The target is a BrnT family toxin from Methylocystaceae, possibly just one domain of it: MDFEWDEAKRRANIRKHGVDFFDAAAIFENDIFELADDRDDYGEERWVAIGHVDGTVYRVVYTMRFDVIRIISAQRANRRDRERYYQEILSRRD

The starting binder is a 114-residue nanobody: QVQLVESGGGLVQAGGSLRLSCAASGSSFRFNTMGWYRQAPGKQRELVAAIIGYTGIKYADSVKGRFTLSRDNAKNTVYLQMNSLKPEDTAVYYCNVLYRGFYWGQGTQVTVSS

Folding the sequences together gives this model.
């Protein structure tokens, strides 16, 4: 799975949220819970993924460019999203 | 373990209709984005329609009003109803899901003759 991002945005995201896109990208190798993001600032194809890496739950805004994930922003999930993530993923294990 | 099986492609005259199906197995995908992409000869693969989690549906501008995407969670299947087909809709149509990596179907050919 390939990832890309704007490097200046990656550095800004570290300063603002304390989250490196490189670390957050790993959620896509685990179970994710996706939400619609219909904010149409430049295009209509933004998605939100809630996922975890090593017990930390992230909220990642991304777009899909064919089979490449472009990360736009990432932050630790708030309490509500984190609780919903665990409730939904644990209750929906196959 | 994740498998996507596409069906419903074929040859149809302009103005006609087809219904594509993508049967998914190996997990429940109702919280994952599932979608249809297409690739015409000599062109890049492009999004046609996607169900985003369980709350949203997005369509490419070129198909809005003609194509309808739906999901049957009990059958773990997404459907693409294609109406008012045009020769420019001719392509291989691929189903995909993002679930612990990308999974793609094998593709189903849609050919629209004038």
């Amino acid at each position: 799975m390939d990832f890309e991002w704007d490097e200046a945005k990656r550095r800004a995201n570290i300063r603002k949220h304390g989250v490196d896109f490189f670390d957050a990208a790993a959620i896509f190798e685990n179970d994710i819970f996706e939400l619609a993001d219909d904010r149409d600032d430049y295009g209509e194809e933004r998605w939100v993924a809630i996922g975890h890496v090593d017990g930390t739950v992230y909220r990642v805004v991304y777009t899909m460019r064919f089979d490449v994930i472009r990360i736009i922003s990432a932050q630790r999930a708030n309490r509500r999203d984190r609780e919903r993530y665990y409730q939904e993923i644990l209750s929906r294990r196959d | 373990q994740v498998q996507l099986v596409e069906s419903g492609g074929g040859l149809v005259q302009a103005g006609g209709s087809l219904r594509l199906s993508c049967a998914a197995s190996g997990s429940s995908f109702r919280f994952n984005t599932m979608g249809w992409y297409r690739q015409a000869p000599g062109k890049q693969r492009e999004l046609v329609a996607a169900i985003i989690g369980y709350t949203g549906i997005k369509y490419a501008d070129s198909v809005k009003g003609r194509f309808t995407l739906s999901r049957d969670n009990a059958k773990n299947t997404v459907y693409l109803q294609m109406n008012s087909l045009k020769p420019e809709d001719t392509a291989v149509y691929y189903c995909n899901v993002l679930y612990r990596g990308f999974y793609w179907g094998q593709g189903t050919q849609v050919t629209v003759s004038s």

The site takes in helices, loops and a stretch of β-sheet on the target. It mixes acidic residues such as Asp31, Glu34 and Glu88 with aromatic ones such as Phe28, Trp47 and Tyr62. Residues are numbered sequentially along each chain, without an antibody numbering scheme.

Every structure and verdict here comes from computation, and no affinity has been measured. Each mutant makes one or more swaps in the incumbent, the best binder so far, and is compared with it. The first incumbent is the starting nanobody, which the model cannot place on the target with confidence.

Problem: Is the Leu98Lys mutant predicted to be a stronger binder than the incumbent?

Solution: Yes, far stronger. The nanobody now settles into a defined position. Its new lysine, in CDR3, forms a salt bridge with the target's Glu34, hydrogen-bonds to Tyr62 and rests against Trp47. Leucine offers only hydrocarbon, so the charged tip probably supplies a missing anchor. This mutant becomes the incumbent.

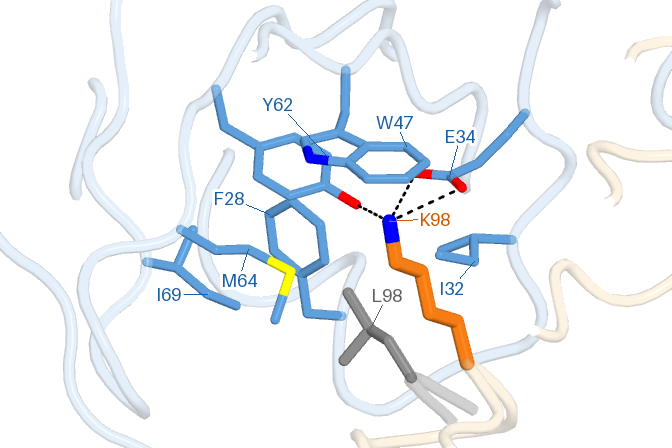
Leu98Lys near the target's Glu34, Trp47 and Tyr62, with the old side chain in gray, the new one in orange and target residues in blue. Only one of the repeated predictions is pictured each time, with dashes for its possible hydrogen bonds; the description keeps to bonds found in a majority of the models.

Problem: What happens to predicted binding when the nanobody carries Thr33Arg + Lys98Leu + Tyr99Phe?

Solution: It deteriorates sharply, and no reliable complex emerges. The incumbent holds the target's Glu34 through both Thr33 in CDR1 and Lys98, while Tyr99 only grazes the target's Asp31. Restoring leucine removes the lysine that just helped so much, making it the obvious suspect, though the other swaps may contribute.

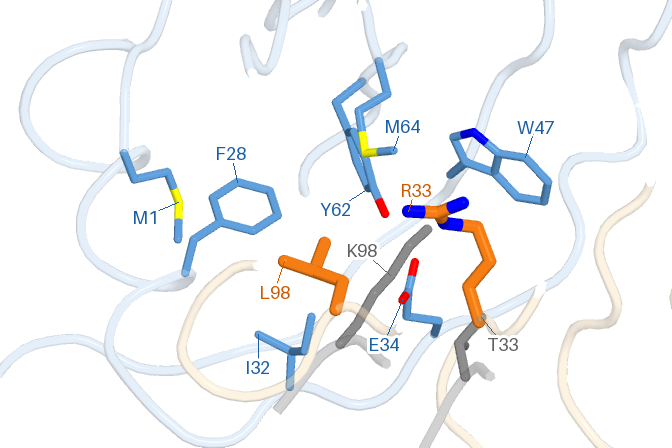
Lys98Leu and Thr33Arg, with the target's Glu34, Trp47 and Tyr62.

Problem: Does Arg100Lys make the nanobody a weaker binder in the model?

Solution: Yes, weaker. Arg100 in CDR3 lies against the target's Asn30 and Asp31 and forms a salt bridge with the aspartate. Lysine still touches that aspartate but loses both the bridge and Asn30. Arginine's longer reach and broad guanidinium group seem to fit this loop better.

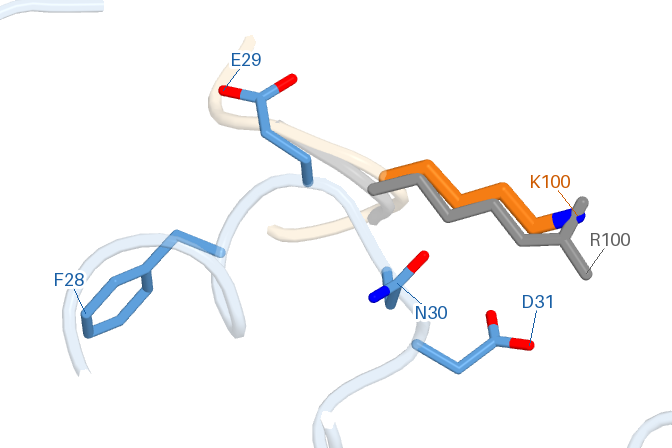
Arg100Lys beside target residues Phe28 to Asp31.

Problem: Is Phe31Ile + Arg100Lys expected to bind more strongly than the incumbent?

Solution: No, more weakly. The binder's Phe31, in CDR1, leans on the target's Arg92 and makes a backbone hydrogen bond with it, whereas isoleucine finds no lasting contact. Lys100 keeps the salt bridge this time but again misses Asn30. Since Arg100Lys is unfavorable alone, we cannot tell what isoleucine costs.

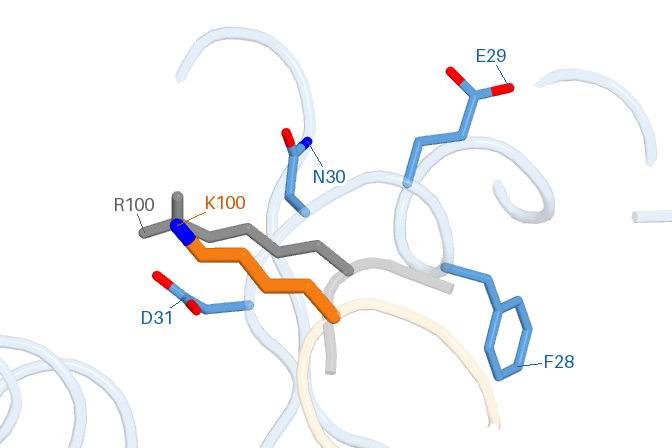
The Arg100Lys swap of this pair, near the target's Asn30 and Asp31.

Problem: How does modelled binding respond to Arg30Thr + Phe31Asp + Ile52Phe?

Solution: It improves. The binder's new Asp31 forms a salt bridge with the target's Arg92, although it also sits close to the like-charged Glu88. Phe52 in CDR2 covers the same target residues as isoleucine did: Glu34, Leu35, Ala36 and Trp47. The binder's Thr33 gains contact with Trp47 too, while position 30 has no stable partner before or after.

The bridge and the larger ring are both plausible contributors, but neither is tested alone. All three swaps enter the incumbent.

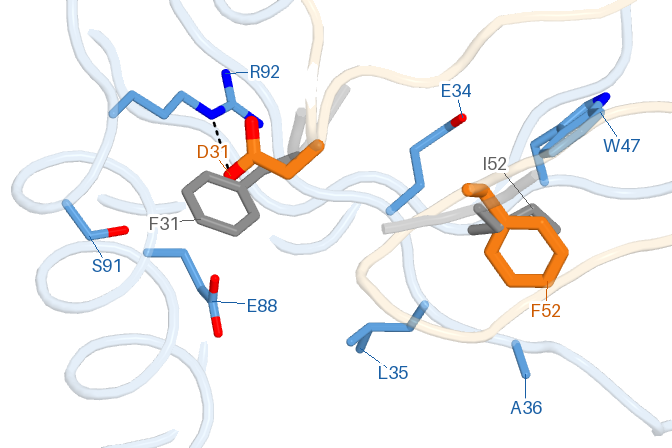
Ile52Phe and Phe31Asp, with the target's Leu35, Ala36, Trp47, Glu88 and Arg92.

Problem: Is Ser27Thr + Tyr99Ala + Gly101Leu predicted to weaken binding?

Solution: Yes, severely, and the model loses its confident placement. The binder's Ser27 has no consistent contact to give up, and Tyr99 only a faint one. Gly101 in CDR3, however, shares a backbone-to-backbone hydrogen bond with the target's Phe28. Leucine may obstruct that close approach, or removing the tyrosine ring may unsettle the loop.

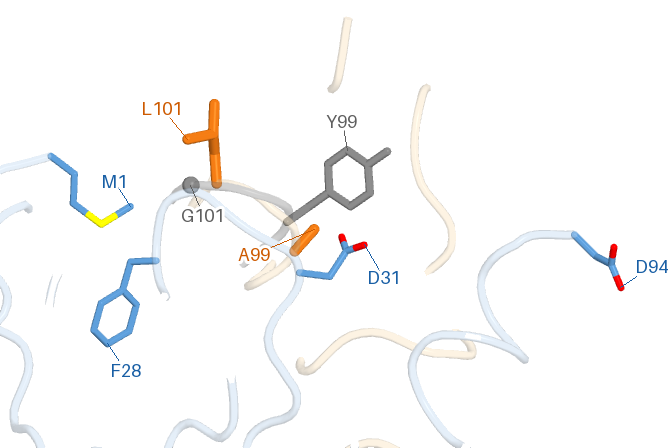
Gly101Leu and Tyr99Ala, with the target's Met1, Phe28 and Asp31.

Problem: Does the model rate Thr33Asn a stronger binder than the incumbent?

Solution: No, far weaker. Asparagine still hydrogen-bonds to the target's Glu34 but gives up threonine's contact with Trp47. Elsewhere, the binder's Asp31 loses its bridge to the target's Arg92, and Phe52 parts from Glu34. Compact, branched threonine may fit here without disturbing its neighbors, something a hydrogen bond alone does not guarantee.

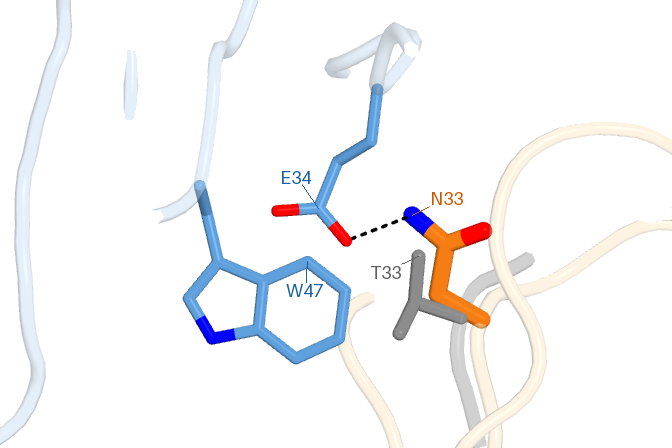
Thr33Asn next to the target's Glu34 and Trp47.

Problem: What does Thr30His + Thr33Arg do to predicted binding?

Solution: It drops steeply. Arg33 looks attractive, bridging to the target's Glu34, hydrogen-bonding to Tyr62 and touching Trp47. The binder's Tyr37 even gains a hydrogen bond to the target's Glu45. But the binder's Lys98 loses its own bridge to Glu34, Phe52 leaves that glutamate and Lys58 leaves Trp47.

His30 makes no persistent contact, so the likelier explanation is that arginine competes with Lys98 and crowds the site, though the swaps are not separated.

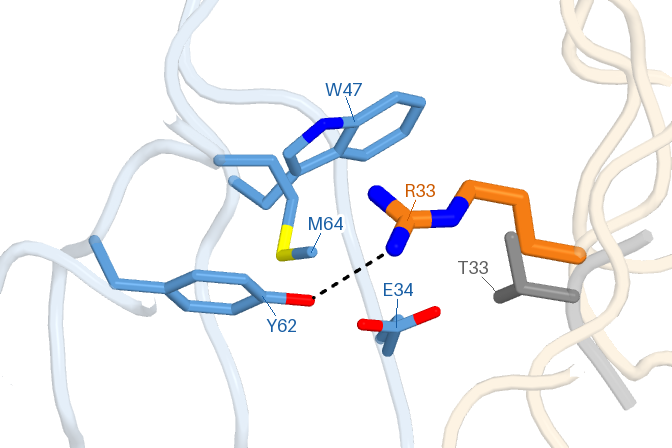
Thr33Arg among the target's Glu34, Trp47, Tyr62 and Met64.

Problem: Is the nanobody expected to bind more weakly with Ser28Thr?

Solution: No, about the same. Ser28 in CDR1 just brushes the target's Arg93, and threonine has no regular partner. So marginal a contact appears dispensable. The incumbent keeps its serine.

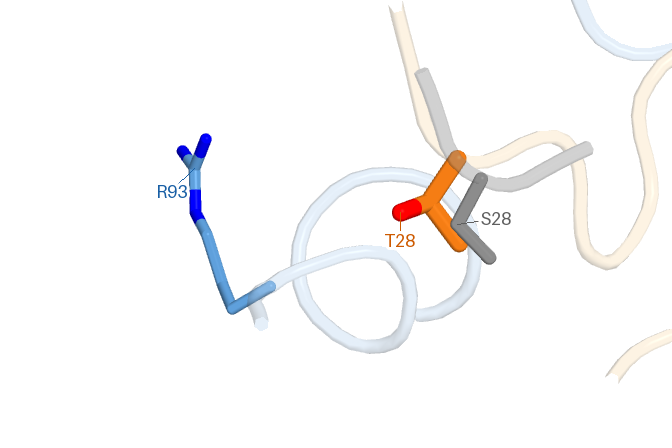
Ser28Thr near the target's Arg93.

Problem: Is Ser27Pro + Asn32Gln + Arg100Lys a stronger binder in the predictions?

Solution: No, weaker. The binder's Gln32 makes fuller contact with the target's Arg92 than asparagine did, and Pro27 stays uninvolved. Lys100 touches the target's Asn30 and Asp31 but forms no salt bridge. The blame may be shared, yet in none of these mutants does lysine keep all of arginine's interactions.

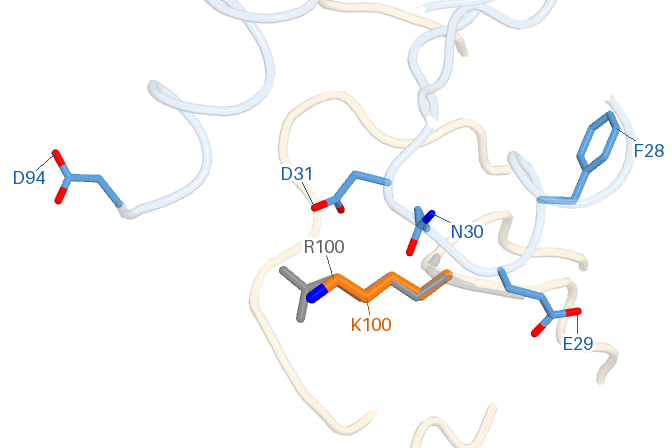
The Arg100Lys swap of this trio, with the target's Glu29, Asn30 and Asp31.

Problem: What happens to computed binding with Lys98His?

Solution: It declines. Histidine hydrogen-bonds to the target's Glu34 and Tyr62 and touches Trp47, but the salt bridge and the contact with Ile32 disappear. Farther off, the binder's framework residues Gln44 and Arg45 lose contact with Phe66 and a bridge to Asp67, respectively. A shorter, mostly neutral side chain seems only a partial substitute for lysine.

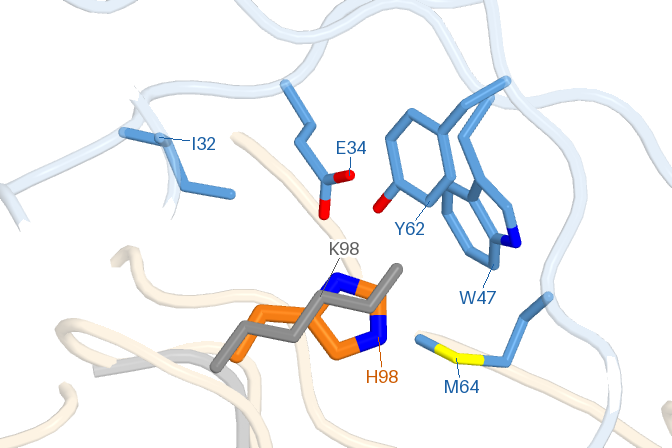
Lys98His with the target's Ile32, Glu34, Trp47 and Tyr62.

Problem: Does Lys98Asn weaken predicted binding?

Solution: Yes, drastically, leaving no dependable docking position. Asparagine can make hydrogen bonds, but it is short and uncharged. It probably cannot span the target's Ile32, Glu34 and Tyr62 as lysine does.

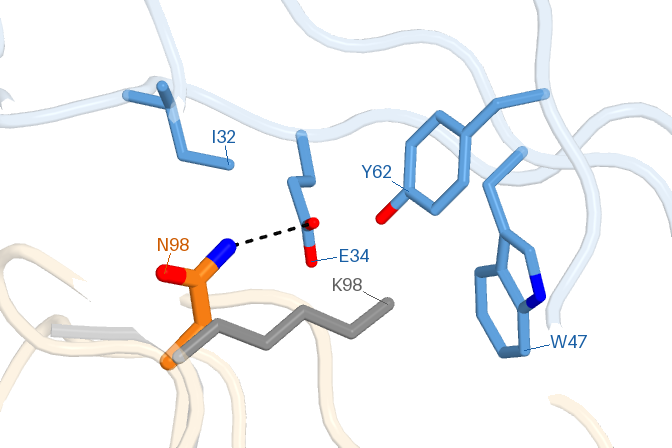
Lys98Asn with the target's Ile32, Glu34 and Tyr62.

Problem: Is Tyr54Asn + Lys98Ile + Phe102Leu predicted to outperform the incumbent?

Solution: No, it is far weaker, with no convincing complex. Three well-connected binder residues change together. Tyr54 in CDR2 hydrogen-bonds to the target's Glu88 and Ser91, and Lys98 holds Glu34. Phe102 in CDR3 nestles among the target's Met1, Phe28, Tyr62, Met64 and Ile69. Losing the lysine could be enough, so this says little about either aromatic residue individually.

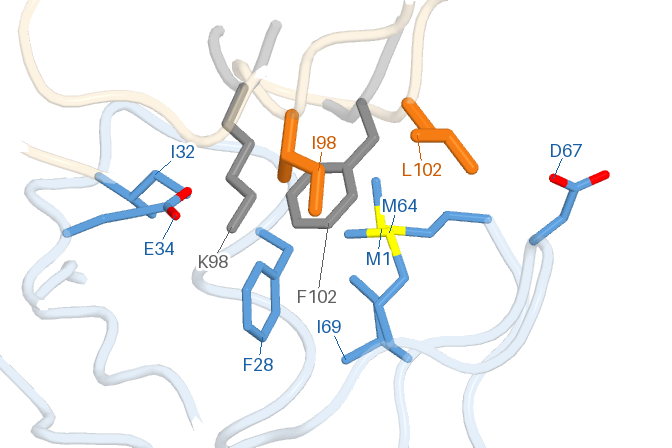
Phe102Leu and Lys98Ile, with the target's Met1, Phe28, Glu34, Met64 and Ile69.

Problem: How should Thr30Asp + Asp31Asn affect binding, according to the model?

Solution: Binding probably improves. The binder's Asn31 gives up the salt bridge to the target's Arg92 but escapes the charge repulsion with Glu88. It hydrogen-bonds to Glu88, including its backbone, and to Ser91 and Arg92, while also touching Phe33. An amide both donates and accepts hydrogen bonds, which plausibly suits a patch of mixed charge.

The binder's Asp30 has no steady partner, though an indirect contribution remains possible. Both swaps pass into the incumbent.

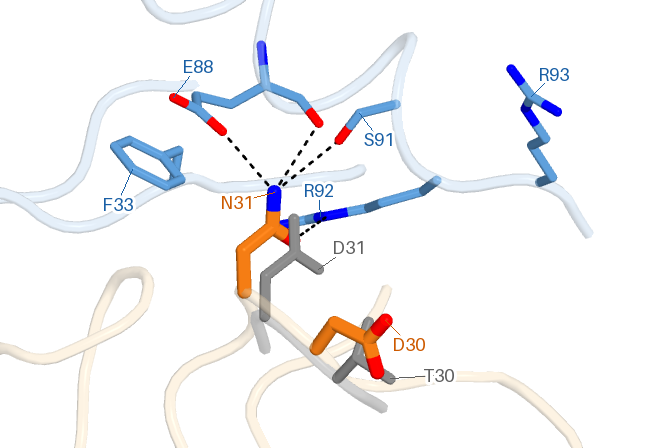
Asp31Asn and Thr30Asp near the target's Phe33, Glu88, Ser91 and Arg92.

Problem: Does Gly101Arg make for a weaker binder in the model?

Solution: Yes, weaker. The backbone hydrogen bond to the target's Phe28 disappears, and arginine only skims Met1 and Phe28 in return. Having no side chain, glycine may let CDR3 bend or approach in a way that larger residues cannot.

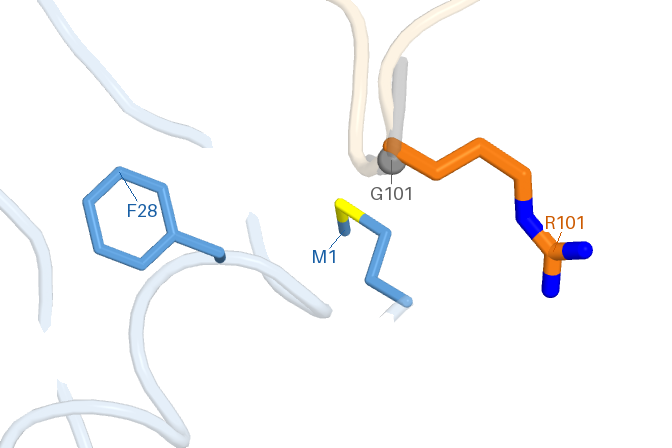
Gly101Arg beside the target's Met1 and Phe28.

Problem: Is Gly101Tyr expected to bind more strongly than the incumbent?

Solution: No, more weakly. Tyrosine rests on the target's Met1, and the binder's Phe102 gains contact with Ile32, but the backbone bond to Phe28 is lost again. Two very different side chains have the same effect, suggesting that the obstacle is bulk or backbone geometry.

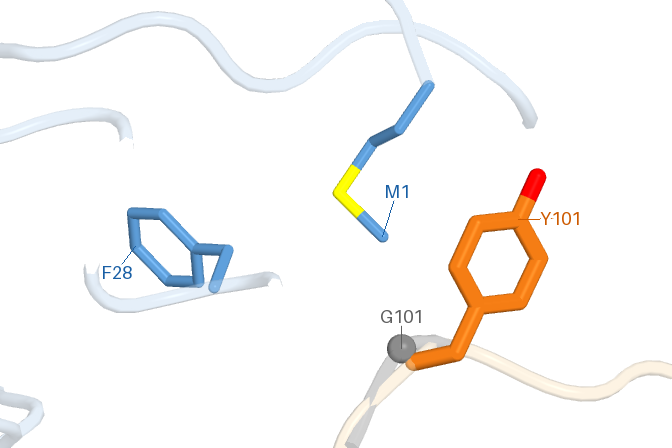
Gly101Tyr beside the target's Met1 and Phe28.

The best design differs from the start by Arg30Asp + Phe31Asn + Ile52Phe + Leu98Lys. It is predicted to bind far better, with a confidently modelled interface: QVQLVESGGGLVQAGGSLRLSCAASGSSFDNNTMGWYRQAPGKQRELVAAIFGYTGIKYADSVKGRFTLSRDNAKNTVYLQMNSLKPEDTAVYYCNVKYRGFYWGQGTQVTVSS

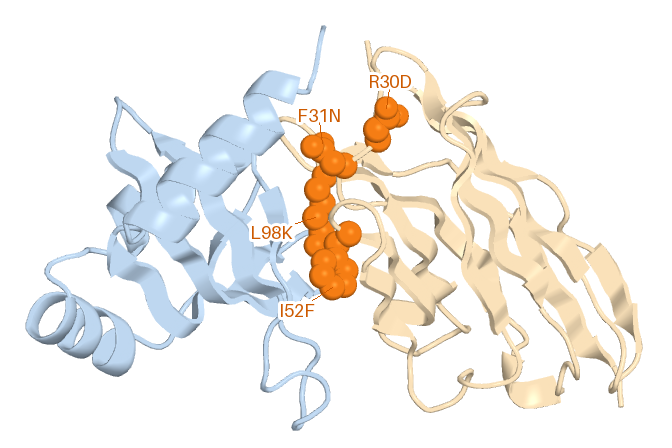
The whole final complex, with the target in pale blue, the binder in pale orange and side chains that differ from the start as orange spheres.

What does this target want from a binder? Above all, the predictions favor a long, positive side chain at binder position 98, where lysine reaches the target's Glu34 and Tyr62. They favor a compact threonine at 33, sharing Glu34 and touching Trp47. CDR3 does best with arginine at 100, against the target's Asn30 and Asp31, and glycine at 101, for the backbone bond to Phe28. At binder position 31, the best design has a neutral amide engaging the target's Glu88, Ser91 and Arg92.

Aromatic residues fill much of the remaining modelled interface, although none is tested alone. The binder's Phe52 covers Leu35, Ala36 and Trp47, its Tyr54 meets Glu88, and its Phe102 sits in the hydrophobic patch around Phe28 and Met64. Framework residues Tyr37 and Trp104 also touch the target's Met64, while Lys58 in CDR2 adds a salt bridge to the target's Glu45.

The predictions argue against short or uncharged residues at binder position 98, larger ones at 33, lysine at 100 and bulk at 101. On this surface, a new contact may well cost more than it brings if it displaces an existing salt bridge or backbone hydrogen bond.